Mutations of a helical minibinder against a YadA family adhesin

An asparagine at the end of a short, glycine-rich loop offers a polar foothold beside the largely hydrophobic strands of the target, a YadA family autotransporter adhesin from the Burkholderia cepacia complex. The loop, the strands and a stretch of polar helix make up the site for an 80-residue minibinder. All structures and outcomes described here come from computed models of the complex, and none has been measured.

The target sequence is: MNNIPYKVNDPGAPAPRASGNGAIAGGGGALASGDGSVALGKNATAAGNNSVAIGSGSVATDPNTVSIGAPGSERRLTNVAPAINGTDAVNLNQVDGAVASGVSQANSYTDRRIATTNSAINDVAKKAYSGIAAATALTMIPDVDLGKSIAVGVGGATFQGHAAAAIGMSARITENLKLKVGVGLSGAGNTYGGGVSYQW

The starting binder sequence is: DILGVIRGIQGVIDFARFQYKKAKKRKKEVERELADPDMEPDERRRRKQELRDLESNMKTKKFAMKIGRAMIKFLKKKLQ

Predicted structure:
């Protein structure tokens, strides 16, 4: 004779139905209609093949799934050990850890890129300040005076802590025409140039 | 006076020499950094550009020193 080592306490409830081939249904009104399905709990429904519905009112309609509730009547799965294999369920601690690790890596990357950008900005600033000092040194070389033909001179300047020196010349080609050339020298930048003017 | 201009030009030459030596020292540092096979590609590209800039800078300063010395020689001859 059959000896069934579990009990259902639901007098007057509809009989469980295991209509699927090899199905198991336990609890008043439980329905296991999928082949190889399991429905455990009052009015639990396992309609998917190889599906499992666990808990009162749980519904498993997709094949090869385990449902522990229904829409609007969800259950938490607690005491889940950390996943090891790719098909294991993860727990919230693992998700939080992965997010924290991802944020840490993104922050480290961002910090390195900012440091690189700041270094590049400083390099550009050094070249610019050196160039300004060199150009200023060029402007400080006195021009040729009326009555003279050629002036040769030197200039010096600093800008934002960057020193520069310059040499140059200016020439009065005619009463109306002047020519100027020069070179400015600094640590990170050099500049040279020339100009011509016509005056009337 | 001519002697004052000569001293000024010599000052520019000395400044250019000082800056040339600094650039040469930095060039050696960059060359050592570029010998590292593990340098990130972006950093390697920037260091190569820095090396080109240093070489151009040194060339200009060397040329300026040469011109300055020629100007001094010419001005000294006018004193004779």
């Amino acid at each position: 004779m059959n000896n069934i080592p579990y009990k259902v306490n639901d007098p007057g409830a509809p009989a469980p139905r295991a209509s699927g081939n090899g199905a198991i249904a336990g609890g008043g009104g439980a329905l296991a209609s999928g082949d190889g399905s399991v429905a455990l709990g009052k009015n639990a429904t396992a309609a998917g093949n190889n599906s499992v519905a666990i808990g009162s009112g749980s519904v498993a309609t997709d094949p090869n799934t385990v449902s522990i509730g229904a829409p609007g009547s969800e259950r938490r799965l607690t005491n889940v050990a950390p996943a090891i294999n790719g098909t294991d369920a993860v727990n919230l601690n693992q998700v939080d850890g992965a997010v924290a690790s991802g944020v840490s890596q993104a922050n480290s990357y961002t910090d390195r890129r900012i440091a690189t950008t700041n270094s590049a900005i400083n390099d550009v600033a050094k070249k610019a300040y050196s160039g300004i000092a060199a150009a200023t040194a060029l402007t400080m070389i006195p021009d040729v005076d009326l009555g003279k033909s050629i002036a040769v001179g030197v200039g010096g300047a600093t800008f934002q802590g960057h020193a520069a020196a310059a040499i140059g010349m200016s020439a009065r080609i005619t009463e109306n025409l002047k020519l100027k050339v020069g070179v400015g020298l600094s640590g990170a930048g050099n500049t040279y140039g020339g100009g011509v003017s016509y005056q009337w | 006076d001519i002697l004052g201009v000569i001293r000024g030009i010599q000052g520019v030459i000395d400044f250019a020499r000082f800056q040339y030596k600094k650039a040469k020292k930095r060039k050696k540092e960059v060359e050592r950094e570029l010998a590292d096979p593990d340098m990130e590609p972006d950093e390697r590209r920037r260091r190569k550009q820095e090396l080109r800039d240093l070489e151009s800078n040194m060339k200009t300063k060397k040329f300026a020193m040469k011109i300055g010395r020629a100007m001094i020689k010419f001005l000294k001859k006018k004193l004779q």

In the starting model, the binder's first helix lays I9, V12 and F15 across the target's strands. Its second helix forms salt bridges from R47 and D53 to target D123 and K127, and meets the asparagine, target N190, with N57, T60 and K61. All mutations are in the binder. Each mutant is compared with the baseline, the best design up to that point.

Q19E/K61G changes a first-helix glutamine that rests against target S186 and G187, and a second-helix lysine that hydrogen-bonds to target N190 and the backbone of S186. The modelled interface deteriorates, and the pair is dropped. E19 keeps the glutamine's contacts, but G61 hardly reaches the target, and binder N57 loses its hydrogen bonds, although T60 gains one. A looser hold on the loop is a plausible cause, but the two mutations cannot be separated here.

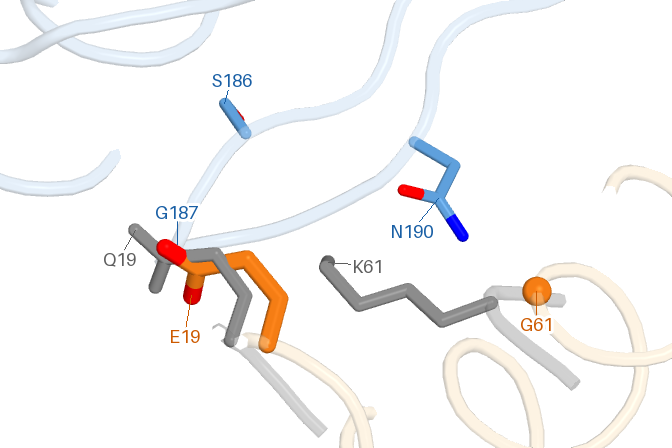
Q19E/K61G beside target S186, G187 and N190, with old side chains in gray, new ones in orange and target residues in blue. Each close-up shows one of several predicted models, with close polar atoms joined by dashes; the text follows the consensus of the predictions, so the two can differ.

In I9H/A16R, both mutations fall in the first helix, where I9 sits against target V154 and A16 just brushes target L185. The pair is predicted to diminish binding severely and is discarded. The binder can no longer be placed reliably, so no new contacts can be assigned. Polar groups probably suit this hydrophobic surface poorly, and arginine may be too long for the alanine's space, though either mutation could be responsible.

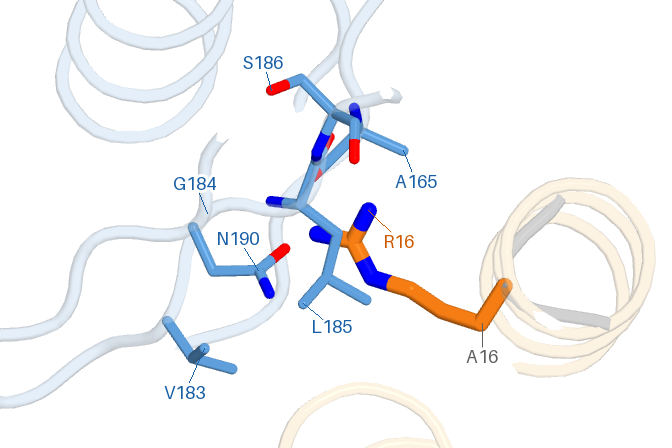
A16R laid onto the baseline pose, near target A165, V183, L185 and S186.

E31K reverses the charge of a first-helix residue that has no consistent contact with the target. Predicted binding is essentially unchanged, and the baseline stays. The lysine also remains clear of the target, which probably explains why its charge matters so little.

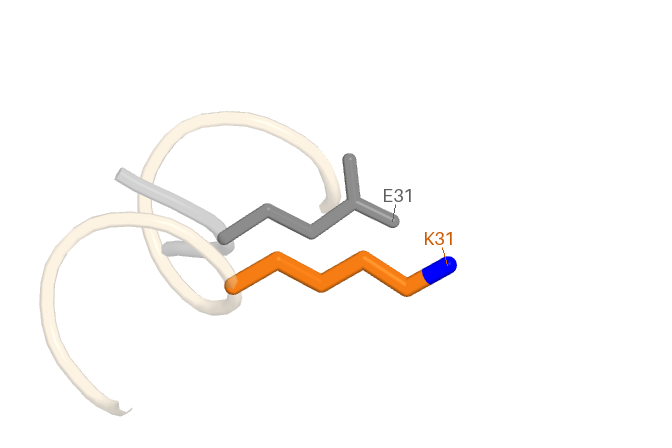
E31K, with no target residue near enough to be drawn.

The second-helix mutation N57D replaces an asparagine that hydrogen-bonds to target N190 and the backbone of G187. The modelled interface holds about level, and N57 is retained. Aspartate keeps the bond to N190 but not the one to G187, suggesting that this backbone contact is dispensable.

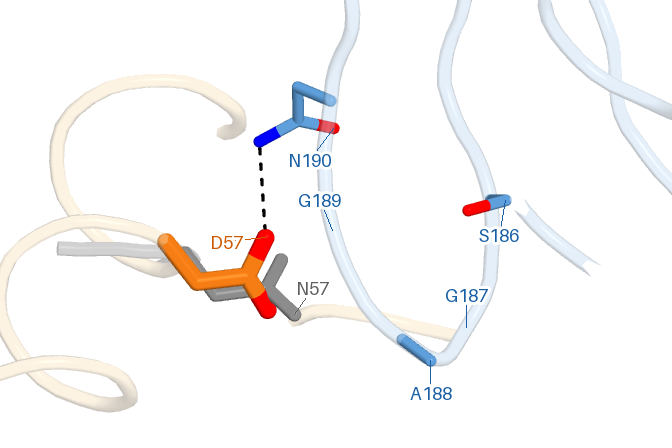
N57D beside the target loop from S186 to N190.

F15P/K61F exchanges the first-helix phenylalanine, which covers target A163, A164, A165, L185 and S186, together with the lysine bonded to the target loop. Here the modelled interface deteriorates sharply, and neither mutation is kept. No trustworthy arrangement of the complex emerges. Proline removes a broad packing surface and tends to break helices, while phenylalanine cannot make the lysine's hydrogen bonds, so both may contribute.

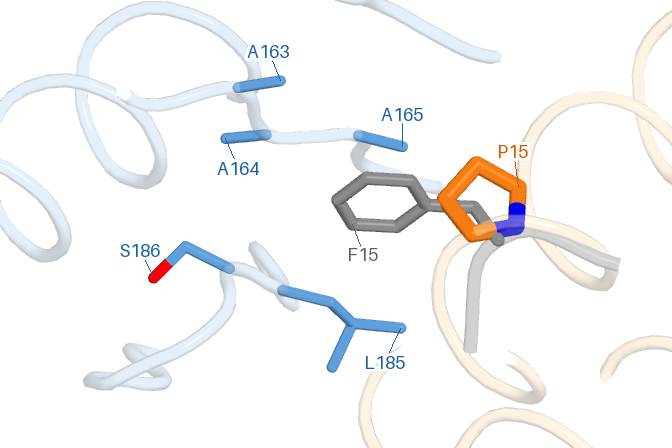
F15P laid onto the baseline pose, with target A163, A164, A165, L185 and S186.

Q19Y puts an aromatic ring where the first-helix glutamine lies against target S186 and G187. It is predicted to boost binding, and this mutant becomes the baseline. Y19 rests on target G187, while the distant salt bridge from binder R47 to target D123 disappears. Glycine leaves its backbone open to a flat ring, which may help, but the contacts alone do not explain the gain.

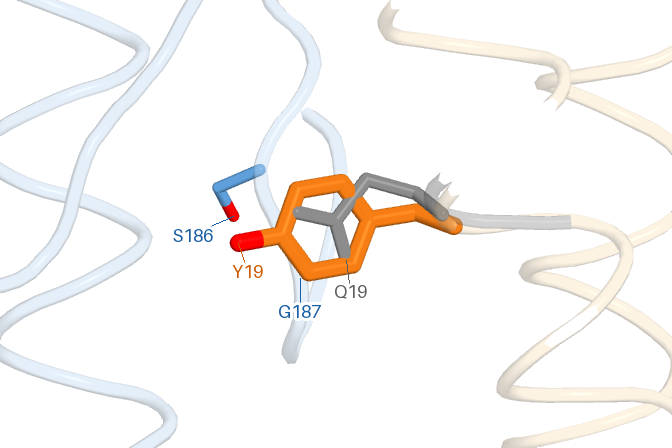
Q19Y next to target S186 and G187.

K61Y/M71W introduces aromatic residues into the second helix, replacing the lysine bonded to target S186 and N190 and a methionine lying on target V152 and I167. The modelled interface improves, and both mutations are carried forward. Y61 hydrogen-bonds to the backbone of target S186 and G187 and leans on N190, while W71 extends the methionine's footprint to target G168 and M169. Binder F63 also meets target Y192, although V12 and N57 give up contacts with target A165 and G187, respectively. Tyrosine may suit the loop by combining packing with hydrogen bonding, but neither mutation can be credited alone.

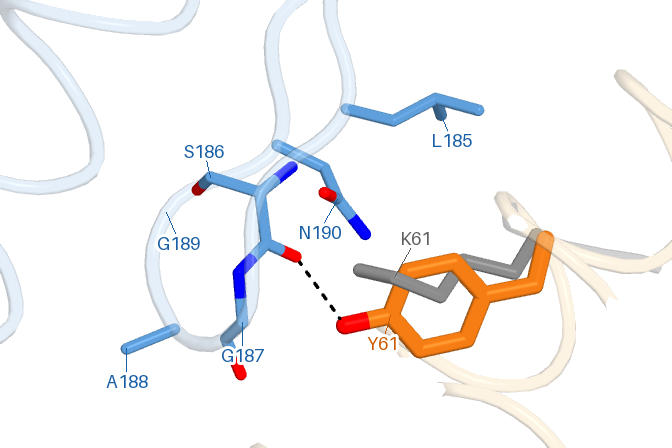
K61Y against target residues L185 to N190.

W71F shrinks the ring that now spans target V152, I167, G168 and M169. Little changes in predicted binding, and the baseline keeps its tryptophan. F71 loses only the contact with G168, so a smaller aromatic side chain seems sufficient for this hydrophobic patch.

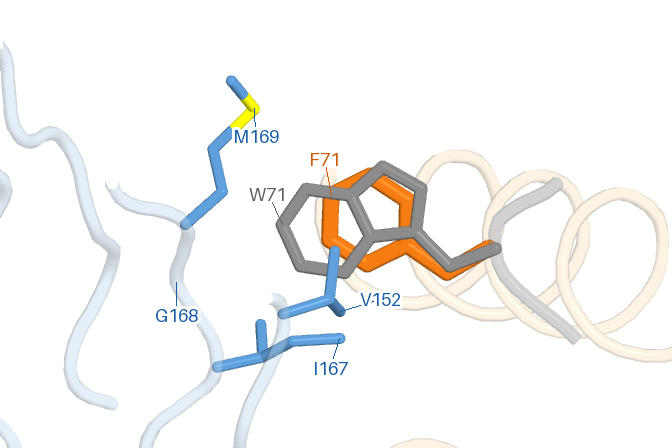
W71F over target V152, I167, G168 and M169.

G68M/W71F repeats that exchange and also replaces a second-helix glycine that only grazes target I167. The combination is predicted to diminish binding greatly and is set aside. M68 presses on target I167, F71 retains only target V152, and binder Y61 and F63 lose their respective contacts with target G187 and Y192. Since W71F alone is neutral, G68M is the likely cause, at least in this pairing. The methionine probably props the helix away from strands that glycine lets it approach closely.

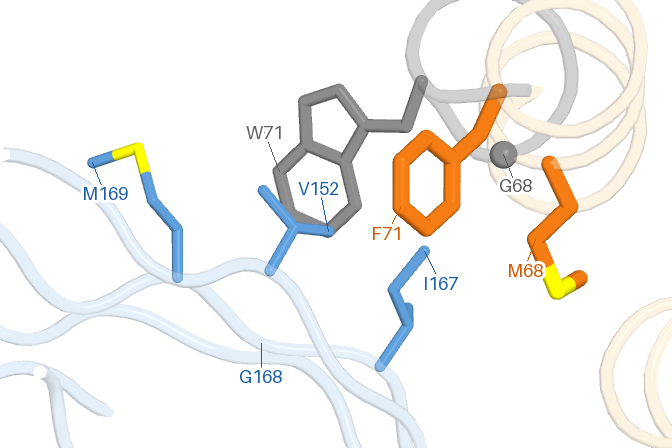
G68M/W71F with target V152, I167, G168 and M169.

Near the beginning of the second helix, E43M/R46L replaces a glutamate with no settled target contact and an arginine that skims target T116 and S119. With these mutations the modelled interface improves, and both join the baseline. M43 lies on target T116, L46 fits against target S119 and A120, and binder R47 gains a hydrogen bond to S119. Farther away, W71 loses touch with target I167 and G168. The small, uncharged residues on this face of the target helix appear to favor nonpolar partners, although each mutation's share is unknown.

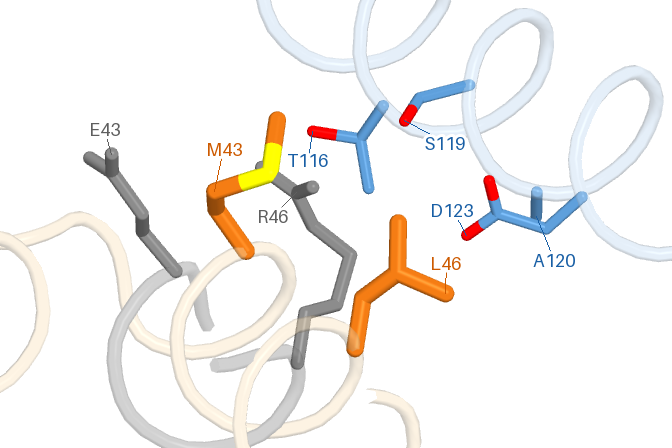
E43M/R46L facing target T116, S119, A120 and D123.

G4A/E40D alters a first-helix glycine without a regular target partner and a glutamate in the binder's connecting loop that lightly touches target R113 and T116. The modelled interface is about as good as before, so the baseline stands. A4 stays out of contact, while D40 forms a salt bridge with target R113 and binder L46 slips off target S119. The gain and loss may cancel, or a salt bridge at the rim may simply be worth little.

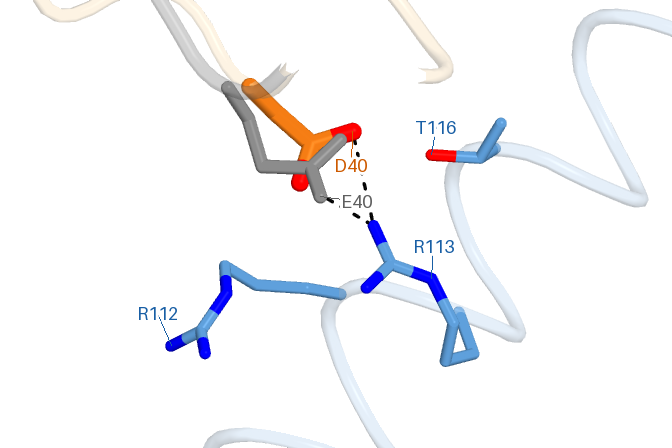
E40D near target R112, R113 and T116.

G4A/Y19N combines the same glycine mutation with replacement of the tyrosine resting on target G187. Predicted binding hardly moves, and the mutant is not adopted. N19 makes only glancing contact with target S186 and G187, while binder N57 picks up a hydrogen bond to the backbone of target A188. That bond may compensate, or the ring may matter less now that Y61 holds the loop.

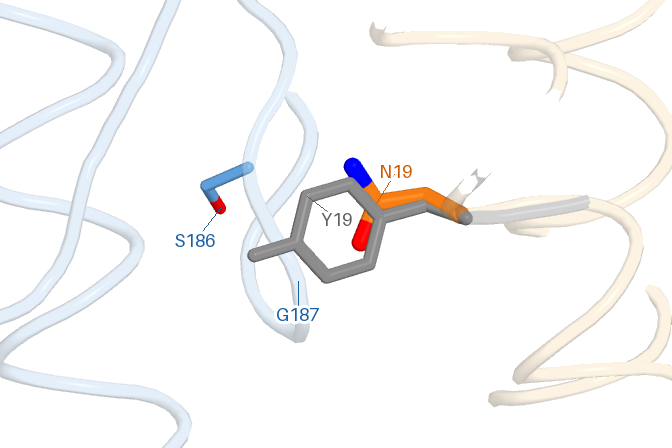
Y19N beside target S186 and G187.

Y61F removes just the hydroxyl from the tyrosine that bonds to the backbone of target S186 and G187 and lies against N190. This is predicted to diminish binding, so Y61 remains. F61 still contacts target N190 and adds L185, but the backbone bonds vanish, as does the bond from binder N57 to N190. Extra packing by binder V12 and W71 does not make up the difference. The hydroxyl thus appears to be an important part of what tyrosine offers here.

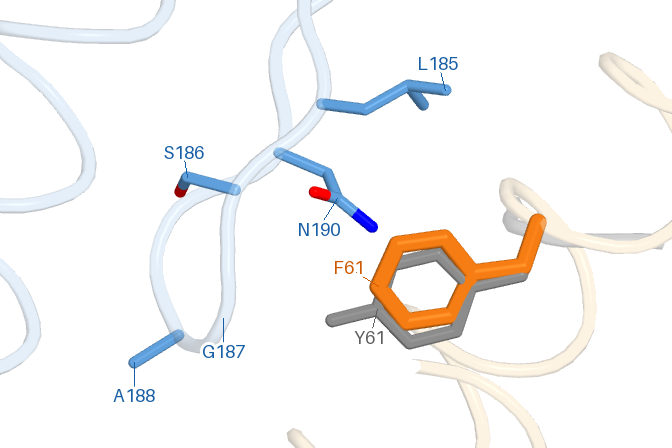
Y61F among target L185, S186, G187, A188 and N190.

Y19N/W71F reduces both the tyrosine on target G187 and the tryptophan on target V152 and M169. The modelled interface neither improves nor deteriorates appreciably, leaving the baseline in place. N19 again sits at the edge of contact, with binder N57 bonding to target A188, and F71 covers target V152, I167 and M169. Both positions seem to allow some latitude in this background.

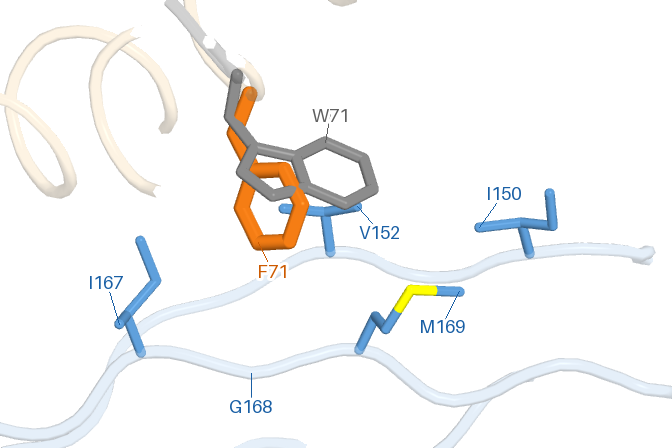
W71F from the Y19N/W71F mutant, with target I150, V152, I167 and M169.

E40D/W71F pairs the same tryptophan mutation with shortening of the loop glutamate that brushes target R113 and T116. Binding is expected to stay about the same, and neither mutation is taken up. The salt bridge from D40 to target R113 recurs, and F71 lies on target V152, I167 and M169. Because binder L46 keeps its contacts this time, the result suggests that the salt bridge itself adds little.

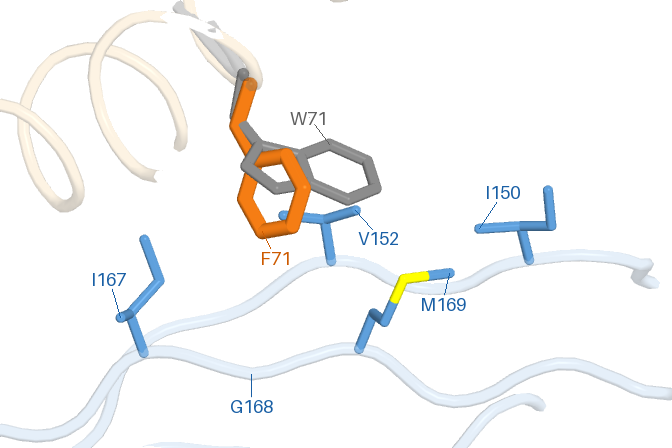
W71F from the E40D/W71F mutant, with target I150, V152, I167 and M169.

N57G removes the second-helix side chain that hydrogen-bonds to target N190. The modelled interface deteriorates, and the asparagine is kept. G57 scarcely reaches N190. Aspartate preserves this bond and is tolerated in the starting design, so its loss is a likely cause, although glycine may also make the helix less stable.

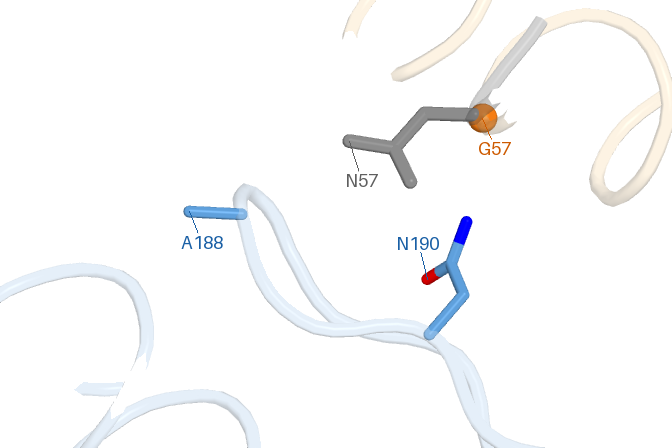
N57G near target A188 and N190.

The best design overall carries Q19Y/E43M/R46L/K61Y/M71W. Its modelled interface improves greatly on that of the starting binder and is predicted with confidence.

Its sequence is: DILGVIRGIQGVIDFARFYYKKAKKRKKEVERELADPDMEPDMRRLRKQELRDLESNMKTYKFAMKIGRAWIKFLKKKLQ

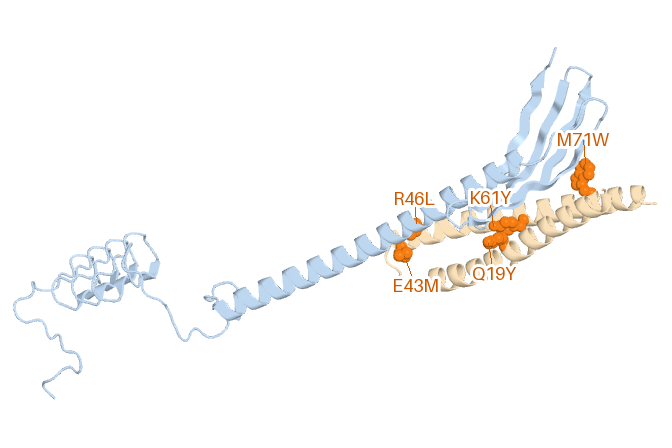
The whole final complex, with the target in pale blue, the binder in pale orange and side chains that differ from the start as orange spheres.

The predictions favor a binder that meets each part of this site with different chemistry. At the target loop from S186 to N190, they favor tyrosine at binder position 61, with its hydroxyl available to the backbone, and a hydrogen-bonding residue such as asparagine or aspartate at 57. Tyrosine at 19 helps the starting design, though asparagine serves about as well in later combinations. Along the target helix, the favored arrangement is a nonpolar pair at binder positions 43 and 46, flanked in the final model by salt bridges from D42, R47 and D53 to target R113, D123 and K127, whose individual value is untested.

On the target strands, the models place hydrophobic binder residues at 9, 12, 15, 63 and 64, and accept either tryptophan or phenylalanine at 71. They disfavor removing the hydroxyl at 61 or the side chain at 57. The largest predicted losses come from paired mutations that put polar residues at 9 and 16, proline at 15 or bulk at 68, so the predictions favor keeping this face helical and nonpolar, with small residues where it passes closest to the target.